The site on this DUF309 domain-containing protein from a Marinimicrobia bacterium posed a problem of mixed chemistry. Its helices and an adjoining loop set hydrophobic side chains among acidic, basic and amide groups, so a binder had to cover nonpolar surface without stranding polar atoms. Structures and binding effects were computed, and none was tested experimentally.

Target sequence: MKSEEFKKNDLYSAGLNSFKNKQFYEAHEFWEELWIDYNLSDSKFIQGLIQLSVAYFHITNSNKKGAISLFKKCYVKLKLFAPCHREINISNILRKIQMSQDLLLRIDDMKEFDWSLVPKLED

Starting nanobody: EVQLVESGGGLVQPGGSLRLSCVGSGRTSDILKMGWYRQAPGQEPEFLARINIYGGTFYADSVKGRFTISRDLAKSTVYLQMDYLKPEDTAVYYCNAELGYEYDDAWGQGTQVTVSS

Structure prediction before any mutation:
Amino acid sequence: MKSEEFKKNDLYSAGLNSFKNKQFYEAHEFWEELWIDYNLSDSKFIQGLIQLSVAYFHITNSNKKGAISLFKKCYVKLKLFAPCHREINISNILRKIQMSQDLLLRIDDMKEFDWSLVPKLED
Amino acid sequence: EVQLVESGGGLVQPGGSLRLSCVGSGRTSDILKMGWYRQAPGQEPEFLARINIYGGTFYADSVKGRFTISRDLAKSTVYLQMDYLKPEDTAVYYCNAELGYEYDDAWGQGTQVTVSS
Repeated sequence: MKSEEFKKNDLYSAGLNSFKNKQFYEAHEFWEELWIDYNLSDSKFIQGLIQLSVAYFHITNSNKKGAISLFKKCYVKLKLFAPCHREINISNILRKIQMSQDLLLRIDDMKEFDWSLVPKLED
Repeated sequence: EVQLVESGGGLVQPGGSLRLSCVGSGRTSDILKMGWYRQAPGQEPEFLARINIYGGTFYADSVKGRFTISRDLAKSTVYLQMDYLKPEDTAVYYCNAELGYEYDDAWGQGTQVTVSS
């Protein structure tokens, strides 16, 4: 029988792998299961990662307002964990969020979004 | 939308007890977790306790053994029983709900708890 810690780590890692591959819907599903089904000391961090992934998913669906709203919300949550948390450079993520928001405010066509702005969570 | 209203704060002597209540209204079916935070003047908010939809509870080390979170699902209400209160427990206590929609939060207005002789 797998331990609760092993299950938590599997869900977290599956979300990271999905996000790395720009599978934003899948990333949010793994992290959502983690966030809902387990009690975590850093629950706000996982909640912030979910919002981050859903923000990018909204861009793929041309939902500019939804993306901007979630970028604002996840920025506030993830900032609590700067500069580094779970071996991730949070300060870099915050920078990429701001760059993503700034670009969204300047473009009318979501096809113009620069996907290189998606932060790398594993370096 | 989800609205949260706290009650039960007040002045209490060191070593005393208080029971806080938080009543949710609106789209309460969207609530996935409920919990309590507190904020003393000039400090960052502090997580205290959380209860999930399965009834599982989680406590910050600072209050474990003294505070108990519980709920009444029929009334969309969560409670915080606070025992053995200390002057350092003085703060504004906030109810929080974590929502499925946009993975957002709802916050109550806060209720003041003052522990003083």

Numbering runs sequentially along each chain rather than following an antibody scheme. All replacements were in the nanobody, and each variant was made from and compared with the baseline, the best design up to that point.

## Variant 1: Y54N

Y54 in CDR2 lay against target D37 and hydrogen-bonded to it. With asparagine, predicted binding was essentially unchanged, and the baseline stayed. N54 only grazed D37, and binder R50 lost its bond to the target L40 backbone. A new bond from binder N52 to the target I36 backbone may have compensated.

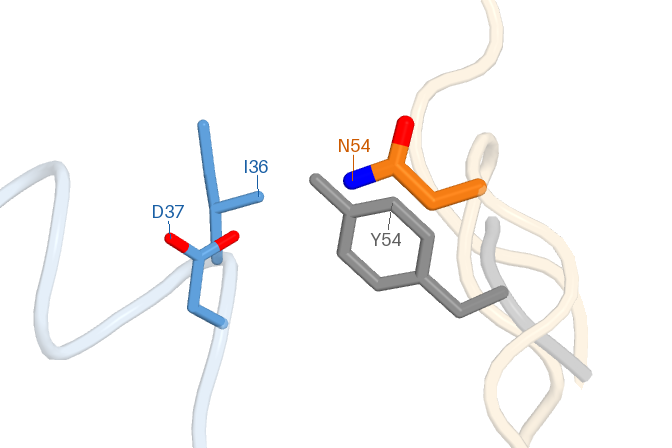
Y54N near target I36 and D37, with the old side chain gray, the new one orange and target residues blue. In every panel, a dashed line is a polar contact in that particular model; the text goes by what most predictions agree on, which may be fewer bonds.

## Variant 2: R50G

R50 in CDR2 hydrogen-bonded to the backbone of target L40. The glycine variant was expected to be a weaker binder and was dropped. It yielded no reliable pose, perhaps because removing the side chain removed its reach to the target loop.

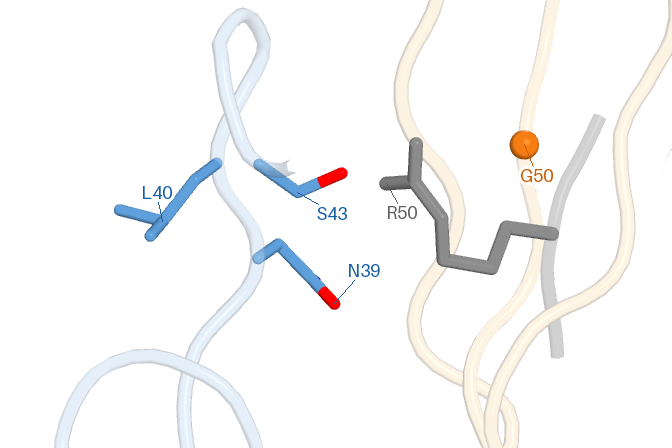
R50G with target N39, L40 and S43.

## Variant 3: R50H

Histidine next replaced the arginine that reached the target L40 backbone. Predicted binding was reduced, and R50 stayed. The complex could not be modeled confidently. Histidine can donate hydrogen bonds, but is shorter and mostly neutral, which may have mattered.

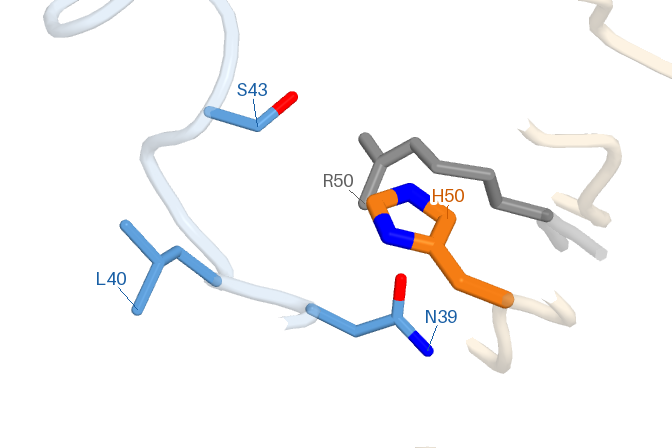
R50H with target N39, L40 and S43.

## Variant 4: R50D

Aspartate reversed the charge at the same contact with target L40. This variant was also expected to bind more weakly, with no dependable pose. Arginine's length or charge seemed important, although variant 1 had shown that the L40 bond itself was dispensable.

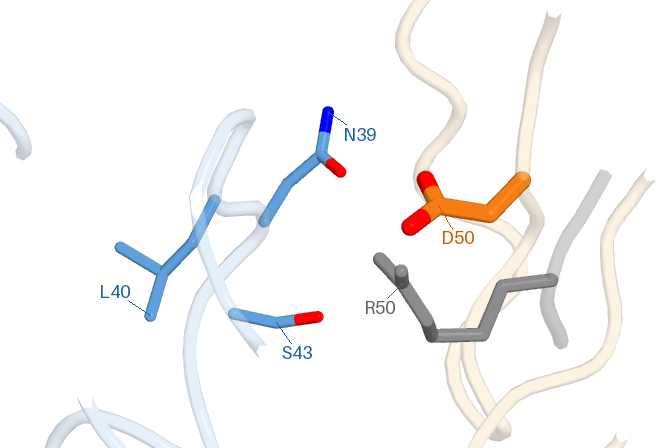
R50D with target N39, L40 and S43.

## Variant 5: D105E

D105 in CDR3 formed a salt bridge with target K44. Glutamate reduced predicted binding and was not kept. No trustworthy pose emerged. Since the charge was preserved, the extra methylene may have misplaced the carboxylate or disturbed the loop.

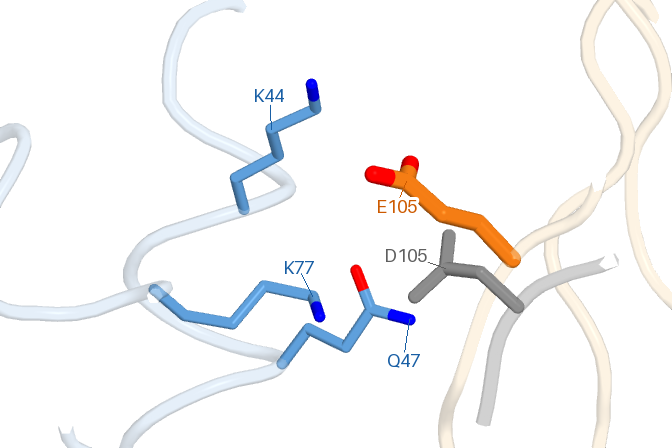
D105E with target K44, Q47 and K77.

## Variant 6: K33Q and Y54N

K33 in CDR1 hydrogen-bonded to the target W35 backbone and rested on I36, while Y54 engaged target D37. The pair was expected to be a weaker binder and was discarded. Its placement was uncertain. Because Y54N alone had been neutral, suspicion fell on losing the lysine.

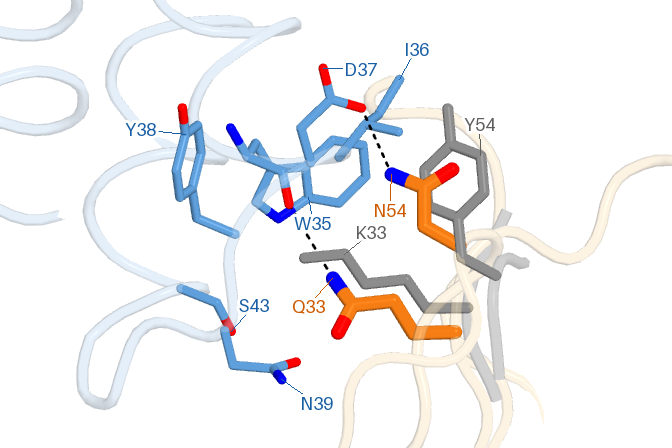
K33Q and Y54N with target W35, I36, D37, Y38, N39 and S43.

## Variant 7: K33V and G56Q

K33 contacted target W35 and I36, and G56 in CDR2 only brushed target N39. Predicted binding was reduced, leaving the baseline in place. No convincing pose was found. Valine could not supply lysine's hydrogen bond, but glutamine might also have strained CDR2.

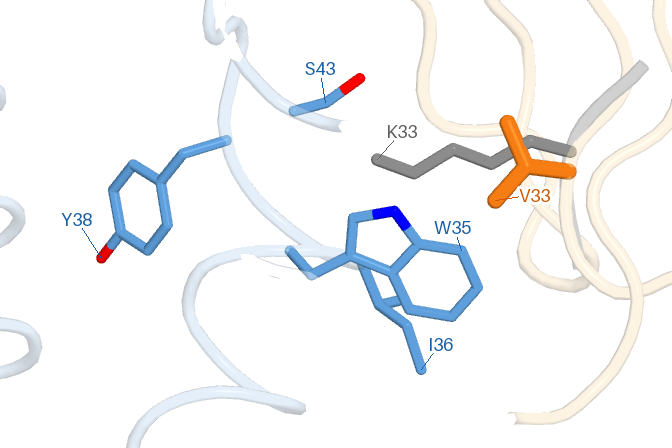
K33V with target W35, I36, Y38 and S43.

## Variant 8: Y54R and L99F

Y54 hydrogen-bonded to target D37, and L99 in CDR3 made marginal contact with target W35. Predicted binding improved, and this variant became the baseline.

R54 lay along D37 and formed a salt bridge, while F99 remained peripheral to W35. In a shifted pose, binder N52 bonded to the target I36 backbone and binder Y101 met target L70, while R50 lost its L40 bond. Charge pairing was a plausible cause, but neither replacement was tested alone.

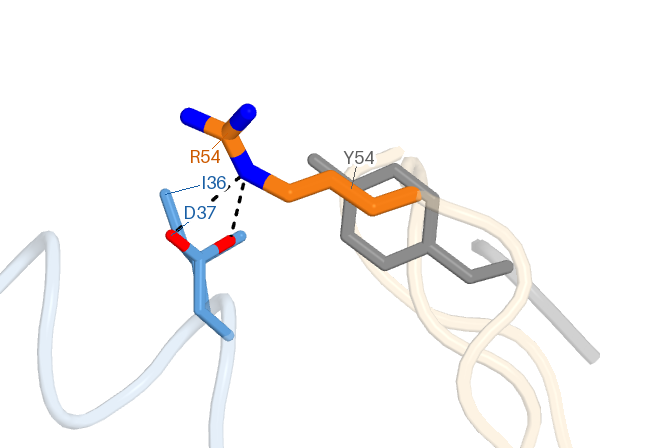
Y54R with target I36 and D37.

## Variant 9: N52Q and F99S

N52 in CDR2 touched target I36 and bonded to its backbone, while F99 skimmed target W35. Predicted binding was about the same, so neither replacement was retained. The longer Q52 reached the target Y38 backbone and N39, and S99 had no persistent contact. Binder E98 left target W35 and paired with K44, suggesting that gains offset losses.

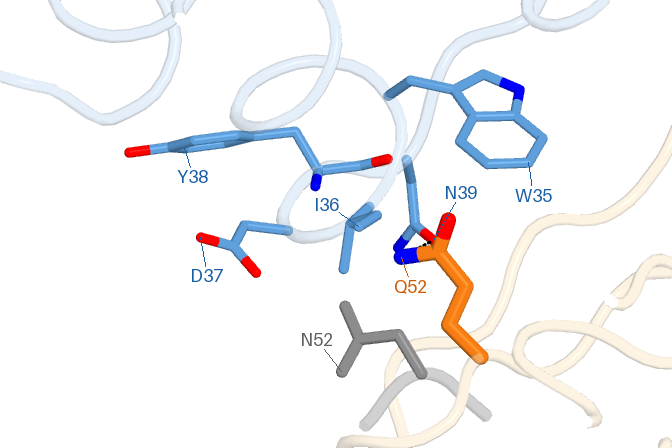
N52Q with target W35, I36, D37, Y38 and N39.

## Variant 10: K33V

In the current baseline, K33 lay against target W35 and I36 and bonded to the W35 backbone. Valine alone was expected to give a weaker binder, so lysine stayed. V33 still touched W35 but lost both I36 and the hydrogen bond. New contacts with target K44 and Q47 apparently did not replace lysine's long chain and terminal donor.

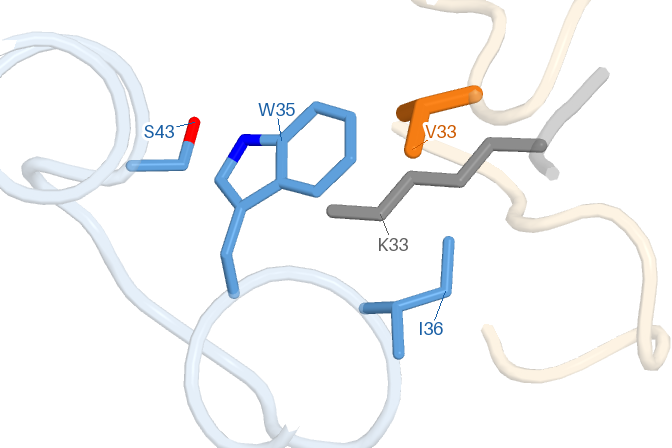
K33V with target W35, I36 and S43.

## Variant 11: F58M and D104G

F58 in CDR2 rested on target N39, and D104 in CDR3 formed a salt bridge with target K73. Predicted binding hardly changed, and the baseline stood. The pose moved, with M58 covering target N39 and S41 and G104 scarcely reaching K73. Fresh bonds from binder K33 to target S43 and from R50 to the L40 backbone may have balanced the losses.

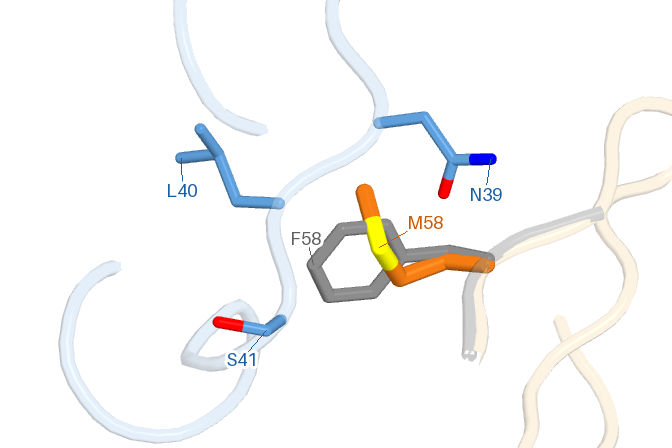
F58M with target N39, L40 and S41, the old binder overlaid on the new pose.

## Variant 12: G100S

G100 in CDR3 had no consistent target contact. The serine variant was expected to be a much stronger binder and became the baseline.

S100 hydrogen-bonded to target E32 and nestled against E32, W35 and I50. Binder L32 also met target E32, R50 bonded to target N39, and the F99 backbone bonded to target Q47. Serine probably filled a small vacancy while offering the carboxylate a hydroxyl, and may have steadied CDR3.

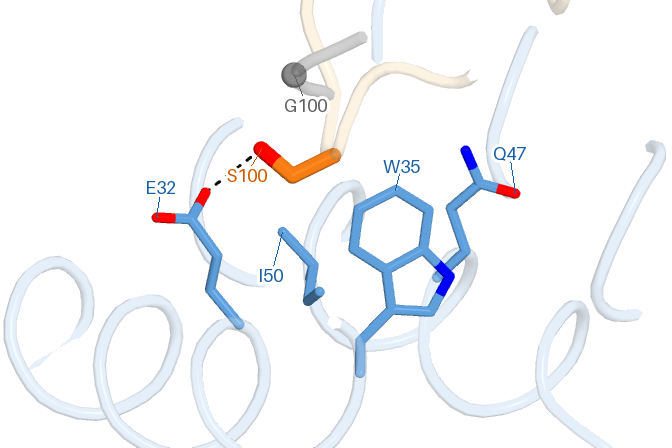
G100S with target E32, W35, Q47 and I50.

## Variant 13: I53R

I53 in CDR2 lightly touched target I36. Arginine sharply reduced predicted binding and was rejected. R53 found no stable partner, and binder L32, R50 and N52 lost contacts with target E32, N39 and I36, respectively. A long charged chain beside this nonpolar spot may have unsettled its neighbors.

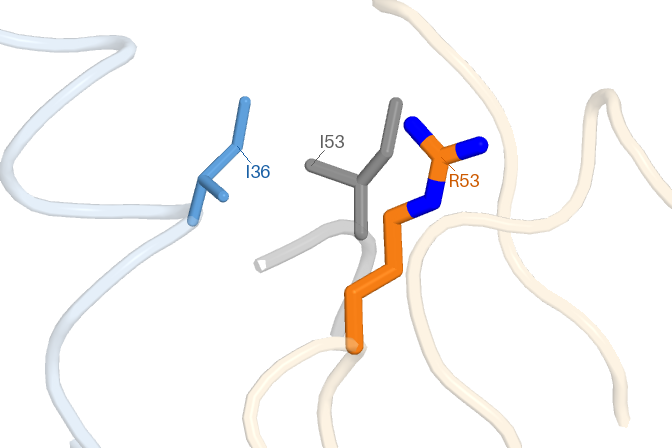
I53R near target I36.

## Variant 14: I31F and F58N

I31 in CDR1 made no lasting target contact, whereas F58 now lay against target Y38 and N39. The variant was expected to be a far weaker binder and was not kept. The pose shifted, F31 stayed unengaged, and N58 retained only N39. Lost packing against Y38 was a possible cause, though added bulk at 31 could have contributed.

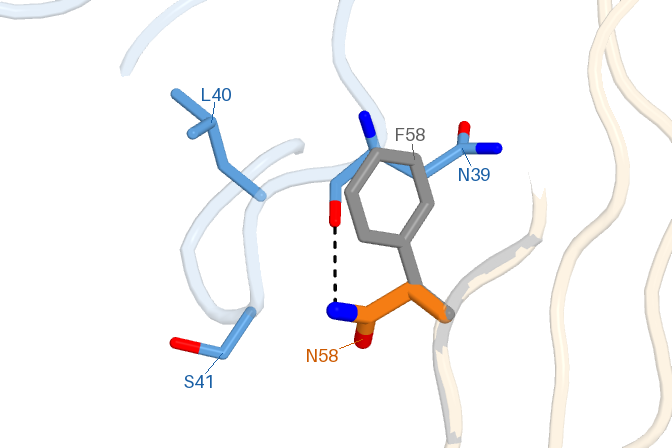
F58N with target N39, L40 and S41, the old binder overlaid on the new pose.

## Variant 15: R54D and E98F

R54 formed a salt bridge with target D37, and E98 in CDR3 leaned on target W35. Predicted binding was greatly reduced, so both original residues stayed. D54 put negative charge beside D37, while F98 touched target W35 and Q47. The pose changed and binder S100 lost its bond to target E32. Repulsion and crowding were both plausible and could not be separated.

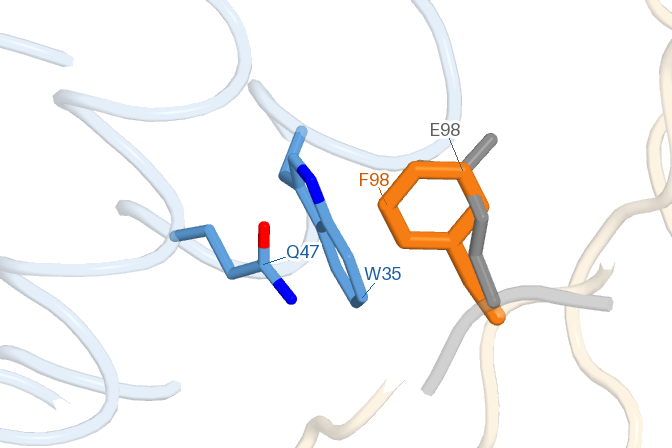
E98F with target W35 and Q47.

## Variant 16: L32A and D104E

L32 in CDR1 contacted target E32, W35 and I36, while D104 now sat at the fringe of target K73 and K77. Predicted binding improved, and both replacements entered the baseline.

A32 kept W35 and I36, and binder I53 settled against target I36, although the binder Y101 backbone lost a bond to target Q51. E104 lay along K73 and formed a salt bridge with K77. Longer reach at 104 or less crowding at 32 could have explained the gain.

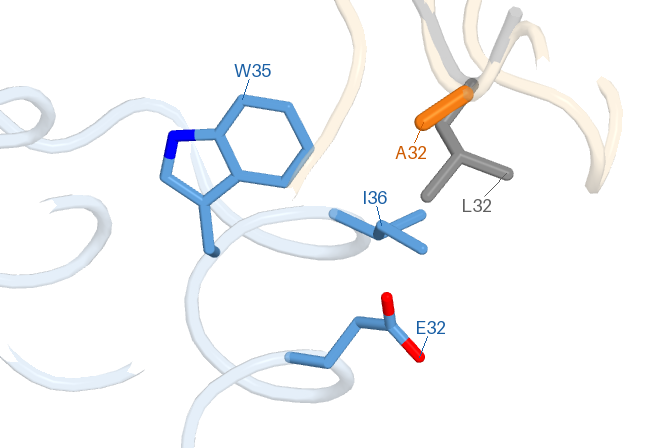
L32A with target E32, W35 and I36.

## Variant 17: F58N and E98D

F58 contacted target Y38 and N39, and E98 touched target W35. This pair was expected to be a much weaker binder and was set aside. No credible pose was obtained. A second large loss involving F58N pointed toward that replacement, but shortening E98 could also have mattered.

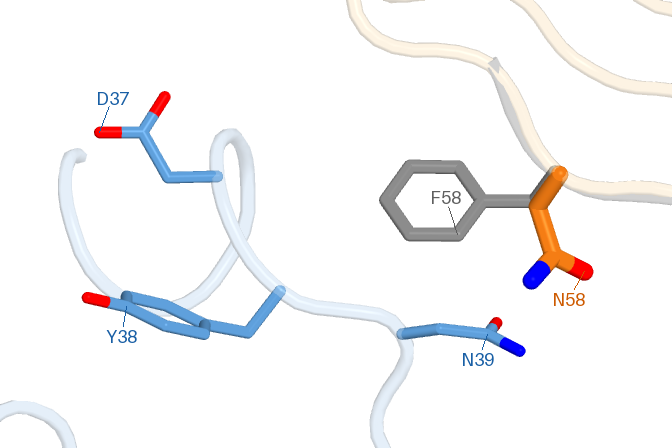
F58N with target D37, Y38 and N39, the variant overlaid on the earlier design's pose.

## Variant 18: T57A

T57 in CDR2 had no sustained target contact. Alanine left predicted binding practically unchanged and was not adopted. A57 was likewise unengaged, consistent with a position outside the interface, although binder E104 lost its packing against target K73.

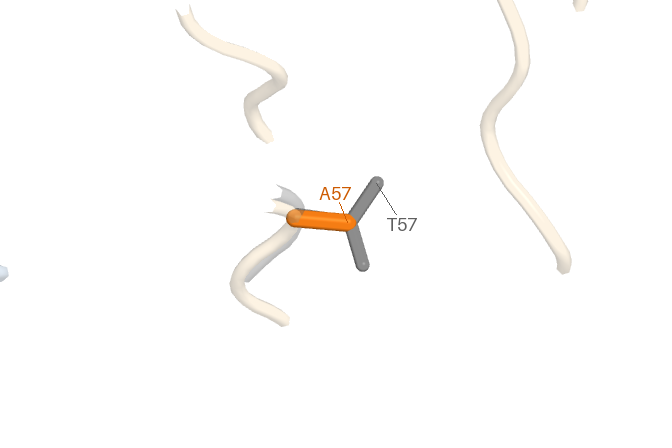
T57A, with no target residue close enough to be drawn.

## The resulting design

Variant 16 was the best overall, carrying L32A, Y54R, L99F, G100S and D104E. It had a confidently modeled interface and was expected to be a far stronger binder than the starting nanobody.

Final sequence: EVQLVESGGGLVQPGGSLRLSCVGSGRTSDIAKMGWYRQAPGQEPEFLARINIRGGTFYADSVKGRFTISRDLAKSTVYLQMDYLKPEDTAVYYCNAEFSYEYEDAWGQGTQVTVSS

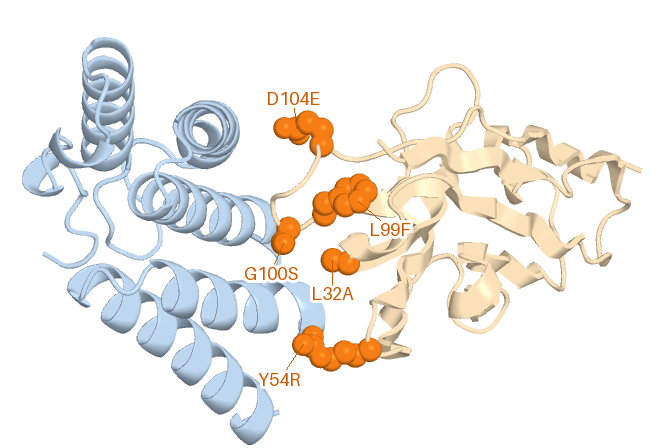
The final complex, with the target pale blue, the binder pale orange and side chains that differ from the start as orange spheres.

## What the predictions favored

In CDR3, the predictions favored a small hydroxyl at binder position 100, beside target E32, W35 and I50. This was the only single replacement that improved predicted binding. Next to it, aromatic Y101 covered target H28, I50, V54 and L70, though it was never varied. Acidic side chains faced the target lysines, with aspartate preferred at 105 for K44 and glutamate at 104 reaching K77.

In CDR1 and CDR2, the models favored long basic side chains, with K33 bonding to the target W35 backbone and R50 to target N39. R54 complemented target D37, although neutral residues were tolerated there. Nonpolar A32 and I53 suited target I36, whose backbone bonded to binder N52. Position 58 appeared to want a sizable hydrophobic group against the target loop around N39.

The predictions argued against shortening K33 or R50, lengthening D105, or placing arginine at 53. Aspartate at 54, asparagine at 58, and phenylalanine or aspartate at 98 also looked unfavorable, with less certainty because each was tested only alongside another replacement.